Engineer: The target is a four helix bundle protein from Flavobacteriales: MWQESIKLVGISYKMTRTFPDFELYNLTSQMNRCAVSIPSNISEGSSKSTERHFKKYLENSLGSAFEWETQLIVSYNEGYINKD

The starting minibinder has 93 residues: DNKSEDEIIIEMIFTNLRIVSDLPASLIALGDPDGIPTLRRAFRNLDELAEQYRRLIENVAGDSRAVGQFIDALAQAQGLQADIQREIRRLNQ

Computed backbone of the complex, before any changes:
């Protein structure tokens, strides 16, 4: 789970490097922030001693993963990914 | 640097599917009814992903390898939805 989320961060940075410069402080930063928050929340949850806190951080990680996917779809629709 | 854009998108989709499969599975393993709202949200988000995978399949028509990989992604998302629905039903009893 954590290892896969770290791989996603690398993929997100590699992909957004090719986005237009005018997205730098918009879609690029939003996607990479969401990607980083996934492993951050997994690590934070695994450090907690209560099941309720662990569940909360898993829920936050899941929300970030779905948000990242939405931003991937936006990138596709704008032609940033599937240009050729 | 040798990867096509289709190969890049496919890699991203399957990486994210592993994440969005593992997190709901962890919530299901906890068996806590207080997780039902989160499971319902995950189900709805998977509906949105499944629709987007269908659109990707339409966009790469003519590349049978890419189509097959997007079909596999769609099947995984739908399988997870079935697991979530089954757990919600179990927890509501």
């Amino acid at each position: 789970m954590w290892q896969e989320s770290i791989k996603l961060v690398g993929i997100s940075y590699k992909m957004t490097r090719t986005f237009p410069d005018f997205e730098l402080y918009n879609l690029t930063s939003q996607m990479n922030r969401c990607a980083v928050s996934i492993p951050s929340n997994i690590s934070e949850g695994s450090s907690k001693s209560t099941e309720r806190h662990f569940k909360k951080y898993l829920e936050n990680s899941l929300g970030s993963a779905f948000e990242w996917e939405t931003q991937l779809i936006v990138s596709y629709n704008e032609g940033y990914i599937n240009k050729d | 640097d040798n990867k096509s854009e289709d190969e890049i998108i496919i890699e991203m989709i399957f990486t994210n599917l592993r994440i969005v499969s593992d997190l709901p599975a962890s919530l299901i393993a906890l068996g806590d009814p207080d997780g039902i709202p989160t499971l319902r949200r995950a189900f709805r988000n998977l509906d949105e992903l499944a629709e987007q995978y269908r659109r990707l399949i339409e966009n790469v028509a003519g590349d049978s390898r890419a189509v097959g990989q997007f079909i596999d992604a769609l099947a995984q998302a739908q399988g997870l939805q079935a697991d979530i629905q089954r757990e919600i039903r179990r927890l509501n009893q």

Where do they meet?

Analyst: The binder's first helix lies along a largely hydrophobic strip that includes the target's L8, I11, M15, L62, W68 and L72. Its second helix covers target F66, I73 and Y76, while target E4, K55, E59 and E69 offer polar contacts. All structures and outcomes here are computed predictions, with no lab measurement behind them. Each round is compared with the template, the best design up to that point.

Engineer: Is D6L deleterious to binding?

Analyst: No, it is predicted to be neutral. In the binder's first helix, D6 has no stable partner, whereas leucine reaches target Y76. Elsewhere, binder L27 loses touch with target E59. The added hydrophobic contact brings no net gain, so the template keeps D6.

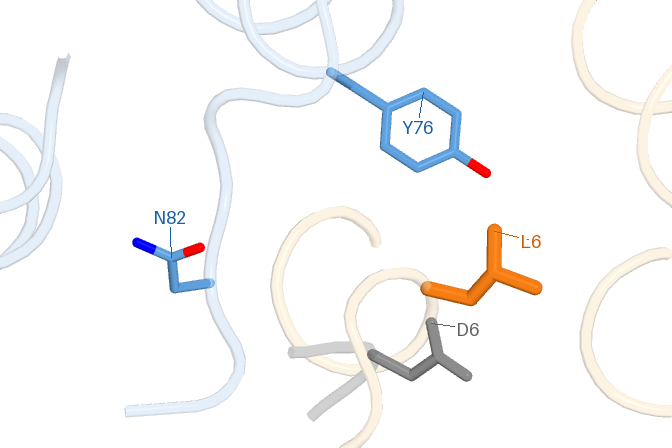
D6L beside target Y76 and N82, with the old side chain gray, the new one orange and target residues blue. Dashes in these pictures mark polar contacts in a single prediction; the text counts only contacts that most of the models share.

Engineer: Up, down or flat: how does L23K with N45D affect binding?

Analyst: Far down, in the prediction. Binder L23, in the first helix, sits against target M1, S61 and L62, and N45, in the second, against target F66. The variant cannot be placed reliably. Putting charges against these mostly nonpolar surfaces is probably costly, though the round cannot separate the two mutations. Neither is kept.

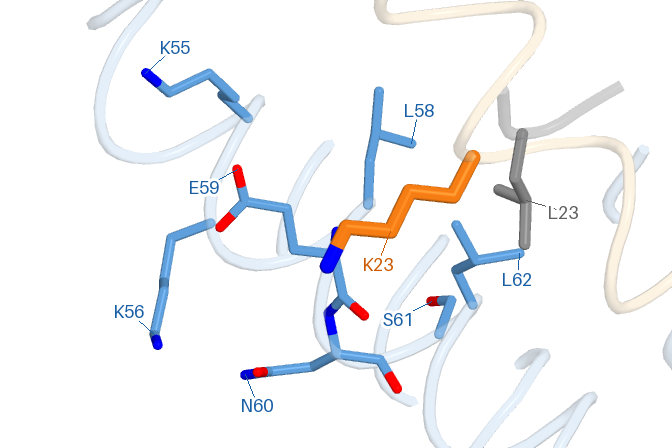
L23K laid onto the earlier design's pose, near target L58, S61 and L62.

Engineer: What would you expect L56A to do to binding strength?

Analyst: Probably weaken it. L56, in the binder's second helix, rests on target Y76, and with alanine the binding arrangement becomes uncertain. A methyl group is likely too short to cover that ring. L56 stays.

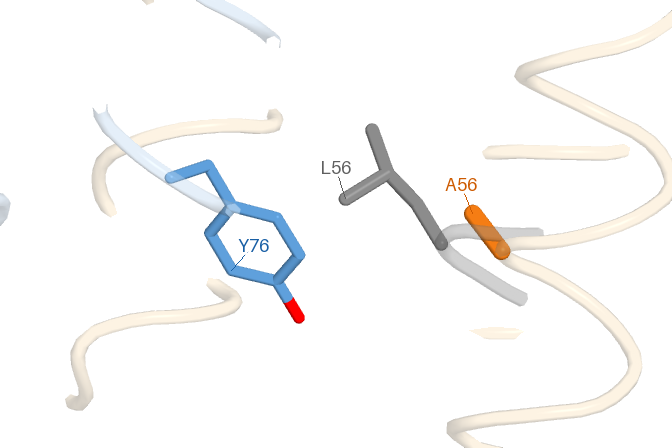
L56A beside target Y76.

Engineer: Does M12G harm binding?

Analyst: No, it is predicted to help. M12, in the binder's first helix, presses against target I11, M15, W68 and L72, while glycine only grazes that area. Binder I8 gains contact with target M15, although binder D22 and D32 come near like charges. Glycine usually costs helix stability, so I infer that removing a crowded side chain lets the helices fit together better. G12 enters the template.

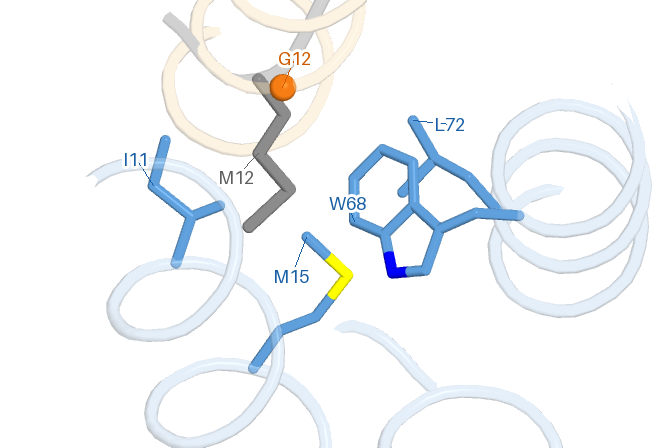
M12G among target I11, M15, W68 and L72.

Engineer: Is binding up, down or flat with S4W and L23Y?

Analyst: Down, as modelled. In the template, binder loop residue S4 touches target K83, and L23 meets target M1, S61 and L62. No dependable pose emerges with the two aromatics. Either could be too bulky for its place, and both are dropped.

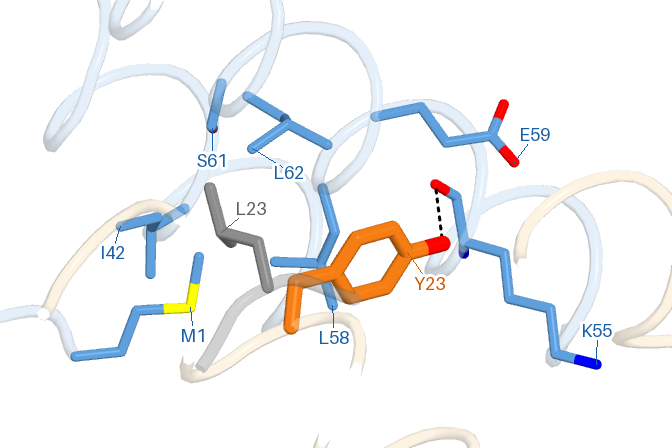
L23Y near target M1, I42, L58, S61 and L62.

Engineer: What should I9F with N59D do to binding, if anything?

Analyst: Probably strengthen it greatly. In the binder's first helix, I9 contacts target L72 and Y76; phenylalanine keeps those and extends to M15 and I81. In the second helix, N59 has no regular partner, but aspartate lies against target Y76 and hydrogen bonds to it, while binder D6 gives up its own bond to that tyrosine. Binder E5 also shifts from target I81 to T18 and N82.

The ring may fill a hydrophobic hollow, and a carboxylate suits a tyrosine hydroxyl, but neither mutation can be credited alone. Both join the template.

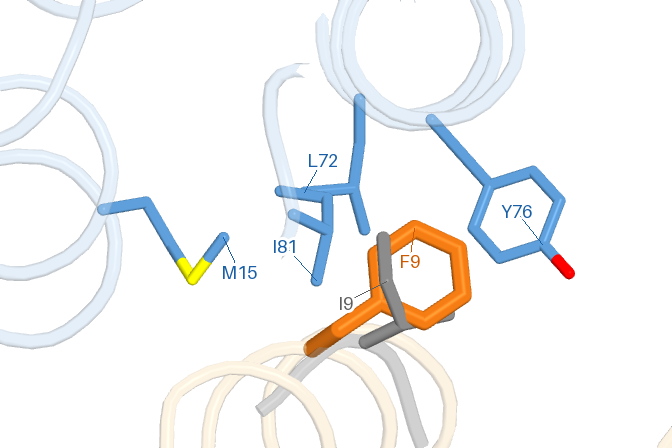
I9F among target M15, L72, Y76 and I81.

Engineer: Is I13N with L30M deleterious?

Analyst: Yes, it is predicted to be. In the binder's first helix, I13 only skims target E69 and L72, while asparagine sits against L72, a poor partner for an amide. Methionine at 30 keeps leucine's contacts with target E51, F54 and K55. The second helix gains some packing, but binder D59 loses its hydrogen bond to target Y76. Blame cannot be divided here, and the template stands.

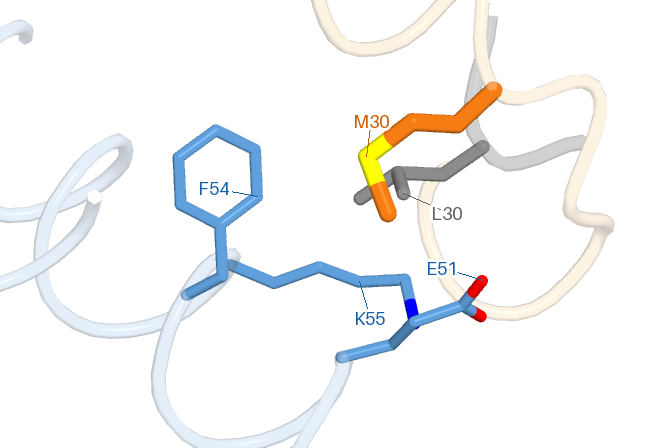
L30M beside target E51, F54 and K55.

Engineer: Up, down or flat for E5T with L27Y?

Analyst: Flat, by prediction. Early in the binder's first helix, threonine trades E5's packing on target T18 and N82 for I81, still bonding to the N82 backbone. Farther along, tyrosine keeps L27's contacts with target K55 and L58 and adds hydrogen bonds to E59 and the K55 backbone. Such bonds may merely replace ones to water, or the mutations may offset each other. Neither is carried forward.

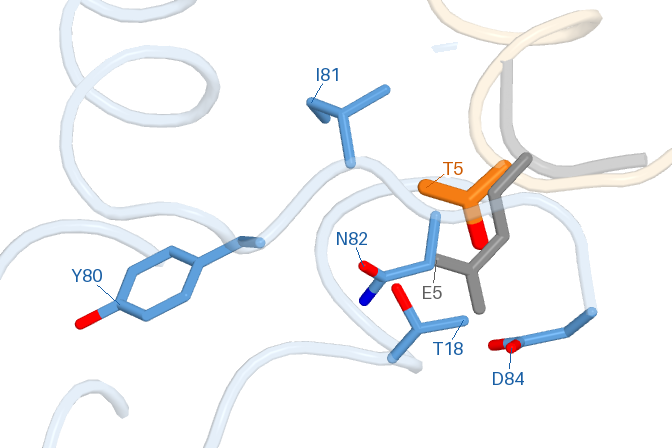
E5T near target T18, I81 and N82.

Engineer: What do you expect from I13F?

Analyst: Probably much weaker binding. Phenylalanine leans on target L72, which isoleucine only brushes. Meanwhile binder F9 loses target M15, binder N16 loses target A65, and the hydrogen bond from binder D59 to target Y76 goes again. Both replacements at 13 engage L72 more closely, which may disturb the fit nearby. I13 stays.

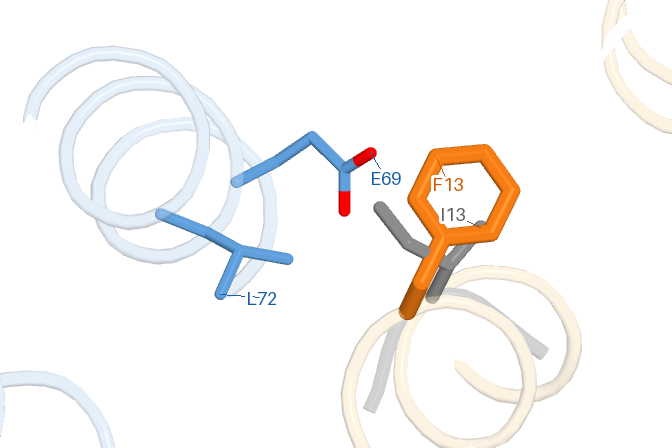
I13F beside target E69 and L72.

Engineer: Is L23Q harmful to binding?

Analyst: Yes, severely so in the prediction. Binder L23 nestles among target M1, I42, S61 and L62, and the glutamine variant has no trustworthy placement. This round isolates position 23: glutamine is close to leucine in size, so its polarity is the likely problem. The template keeps leucine.

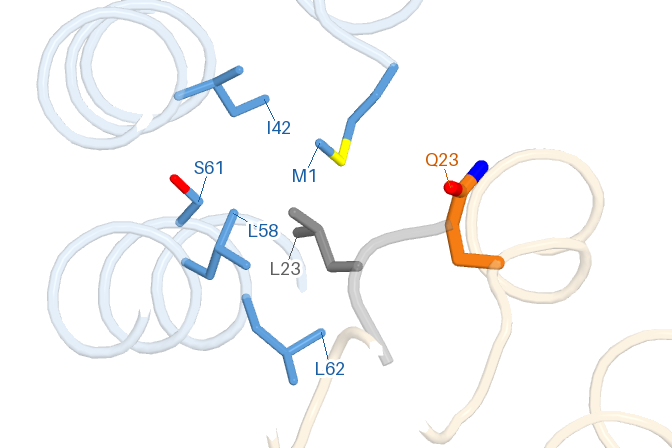
L23Q laid onto the earlier design's pose, among target M1, I42, L58, S61 and L62.

Engineer: Does Y53F send binding up, down or leave it flat?

Analyst: Down, as computed. Y53, in the binder's second helix, hydrogen bonds to target E69. Phenylalanine lacks the hydroxyl and hardly reaches that glutamate, and binder L49 also loses target F66. The hydroxyl appears to matter, so Y53 remains.

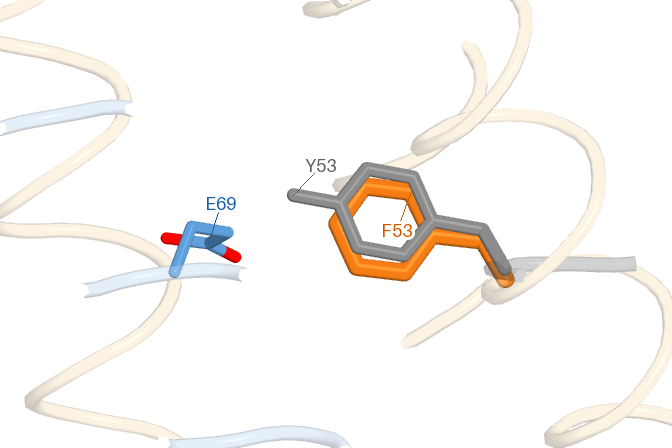
Y53F beside target E69.

Engineer: What would A42Y do to binding strength?

Analyst: Probably nothing. A42, in the binder's second helix, touches target F66. Tyrosine adds target L62, and binder L27 picks up target E59. There seems to be room for a ring but no reward for it, so alanine stays.

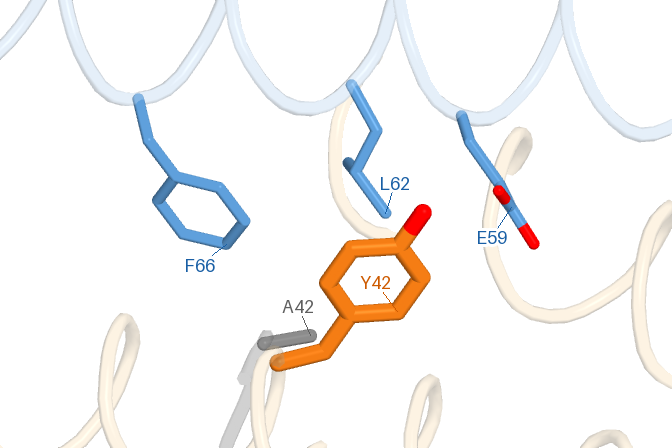
A42Y near target E59, L62 and F66.

Engineer: Is P24L deleterious?

Analyst: No, it is predicted to be advantageous. Both residues contact target L62 from the binder's first helix. With leucine, binder L23 also reaches target L58, and binder D32 settles against target K55. Proline lacks the backbone NH that a helix uses for hydrogen bonding, so leucine may regularize the helix while keeping L62 covered. L24 goes into the template.

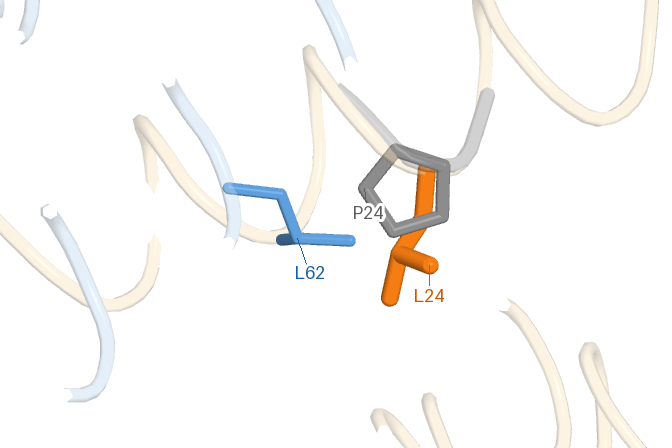
P24L beside target L62.

Engineer: Up, down or flat with V60W?

Analyst: Predicted flat. V60, in the binder's second helix, scarcely meets target Y76. Tryptophan hydrogen bonds to it and lies against both Y76 and K83, and further bonds form to target N82 and K83. The contacts do not explain the lack of gain. V60 is retained.

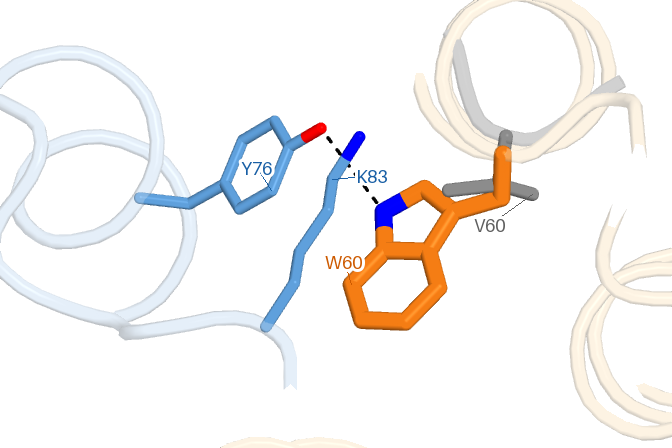
V60W beside target Y76 and K83.

Engineer: What would you expect of I19M with L24D?

Analyst: Probably weaker binding. In the binder's first helix, methionine keeps I19's contacts with target E4, S5 and L8 and adds I38 and A65. Aspartate at 24 largely lets go of target L62, and binder L23 loses target L58. A charge beside that hydrophobic patch is a plausible cause, but methionine may contribute too. Neither is kept.

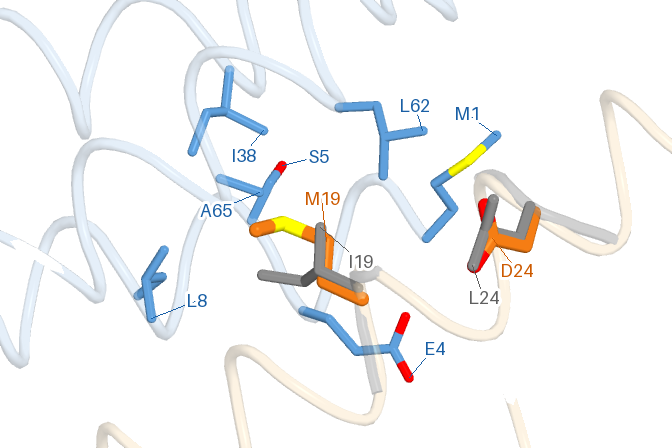
I19M and L24D near target E4, S5, L8, I38, L62 and A65.

Engineer: Does D32Q hurt binding?

Analyst: No, it is modelled as neutral. Binder loop residue D32 forms a salt bridge with target K55, whereas glutamine only brushes target E51 and K55. Binder D34 takes over the bridge, and binder D1 pairs with target K14, which may compensate. The template is unchanged.

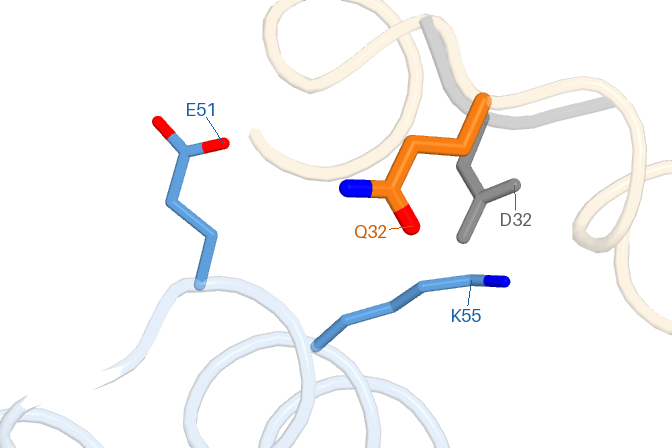
D32Q beside target E51 and K55.

Engineer: Up, down or flat for E5M with L24A?

Analyst: Sharply down, in the prediction. Methionine at binder position 5 keeps target T18 and gains M15, but loses E5's packing and backbone hydrogen bond at target N82. Alanine at 24 no longer reaches target L62. Either loss could matter, so E5 and L24 both stay.

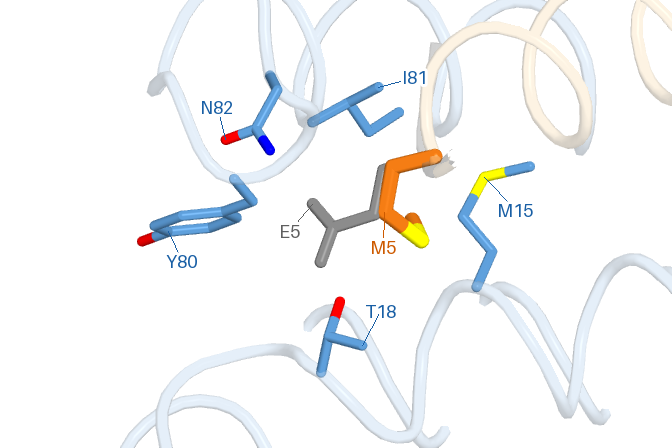
E5M near target M15, T18 and N82.

Engineer: What, if anything, should E11D do?

Analyst: Probably nothing. E11, in the binder's first helix, forms a salt bridge with target K7 and touches target I11. The shorter aspartate manages both, which may be enough, although binder L23 slips off target L58. E11 stays.

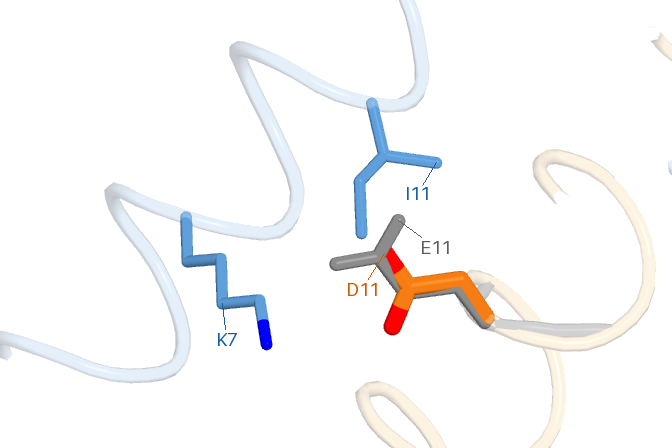
E11D beside target K7 and I11.

Engineer: Is T38V deleterious to binding?

Analyst: No, the prediction is neutral. T38, in the binder's second helix, rests against target E59 and hydrogen bonds to it. Valine has a similar shape and keeps the packing without the bond, suggesting that this hydroxyl adds little. The template keeps threonine.

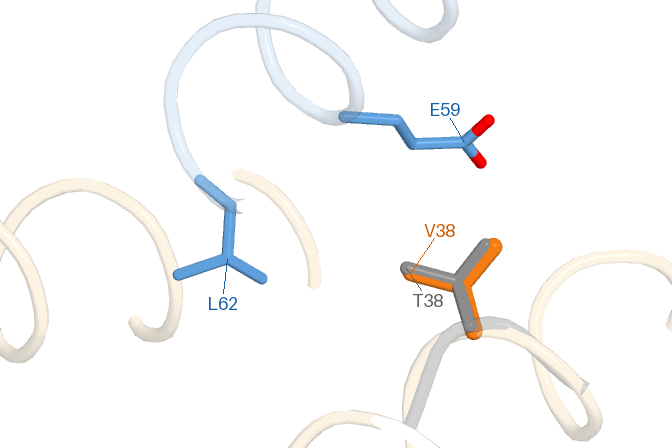
T38V near target E59 and L62.

Engineer: Which design ranks highest overall?

Analyst: The one carrying I9F, M12G, P24L and N59D. It ranks far above the start, and its interface is predicted with confidence: DNKSEDEIFIEGIFTNLRIVSDLLASLIALGDPDGIPTLRRAFRNLDELAEQYRRLIEDVAGDSRAVGQFIDALAQAQGLQADIQREIRRLNQ

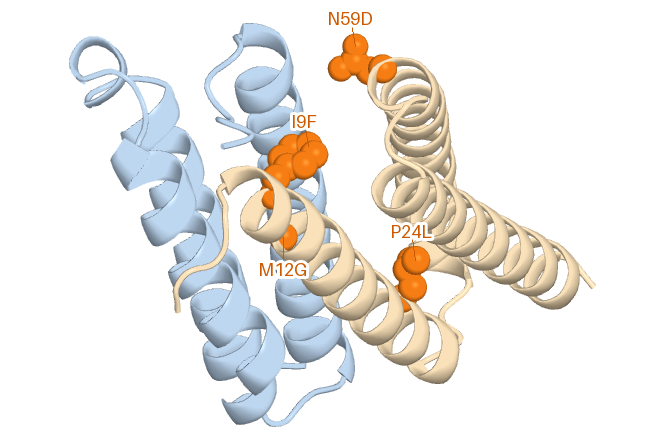
The whole final complex, with the target pale blue, the binder pale orange and side chains that differ from the start as orange spheres.

Engineer: What does this target want from a binder?

Analyst: The predictions favor hydrophobic side chains at separate points along the binder's first helix: leucines at 23 and 24 for the patch around target L62, and F9 against target L72, Y76 and I81. Between them, they prefer glycine to methionine at 12, and isoleucine in only light contact at 13. On the second helix they favor Y53 donating a hydrogen bond to target E69, L56 covering target Y76, and D59 bonding to that tyrosine, though D59 and F9 are supported only as a pair.

They disfavor a polar side chain at binder position 23, an aromatic ring at 13, and trimming 53 or 56. Aspartate or alanine at 24 is also suspect, though each appears only alongside another mutation. Binder positions 6, 11, 32, 38, 42 and 60 tolerate the replacements tried, and extra contacts there bring no predicted gain in binding.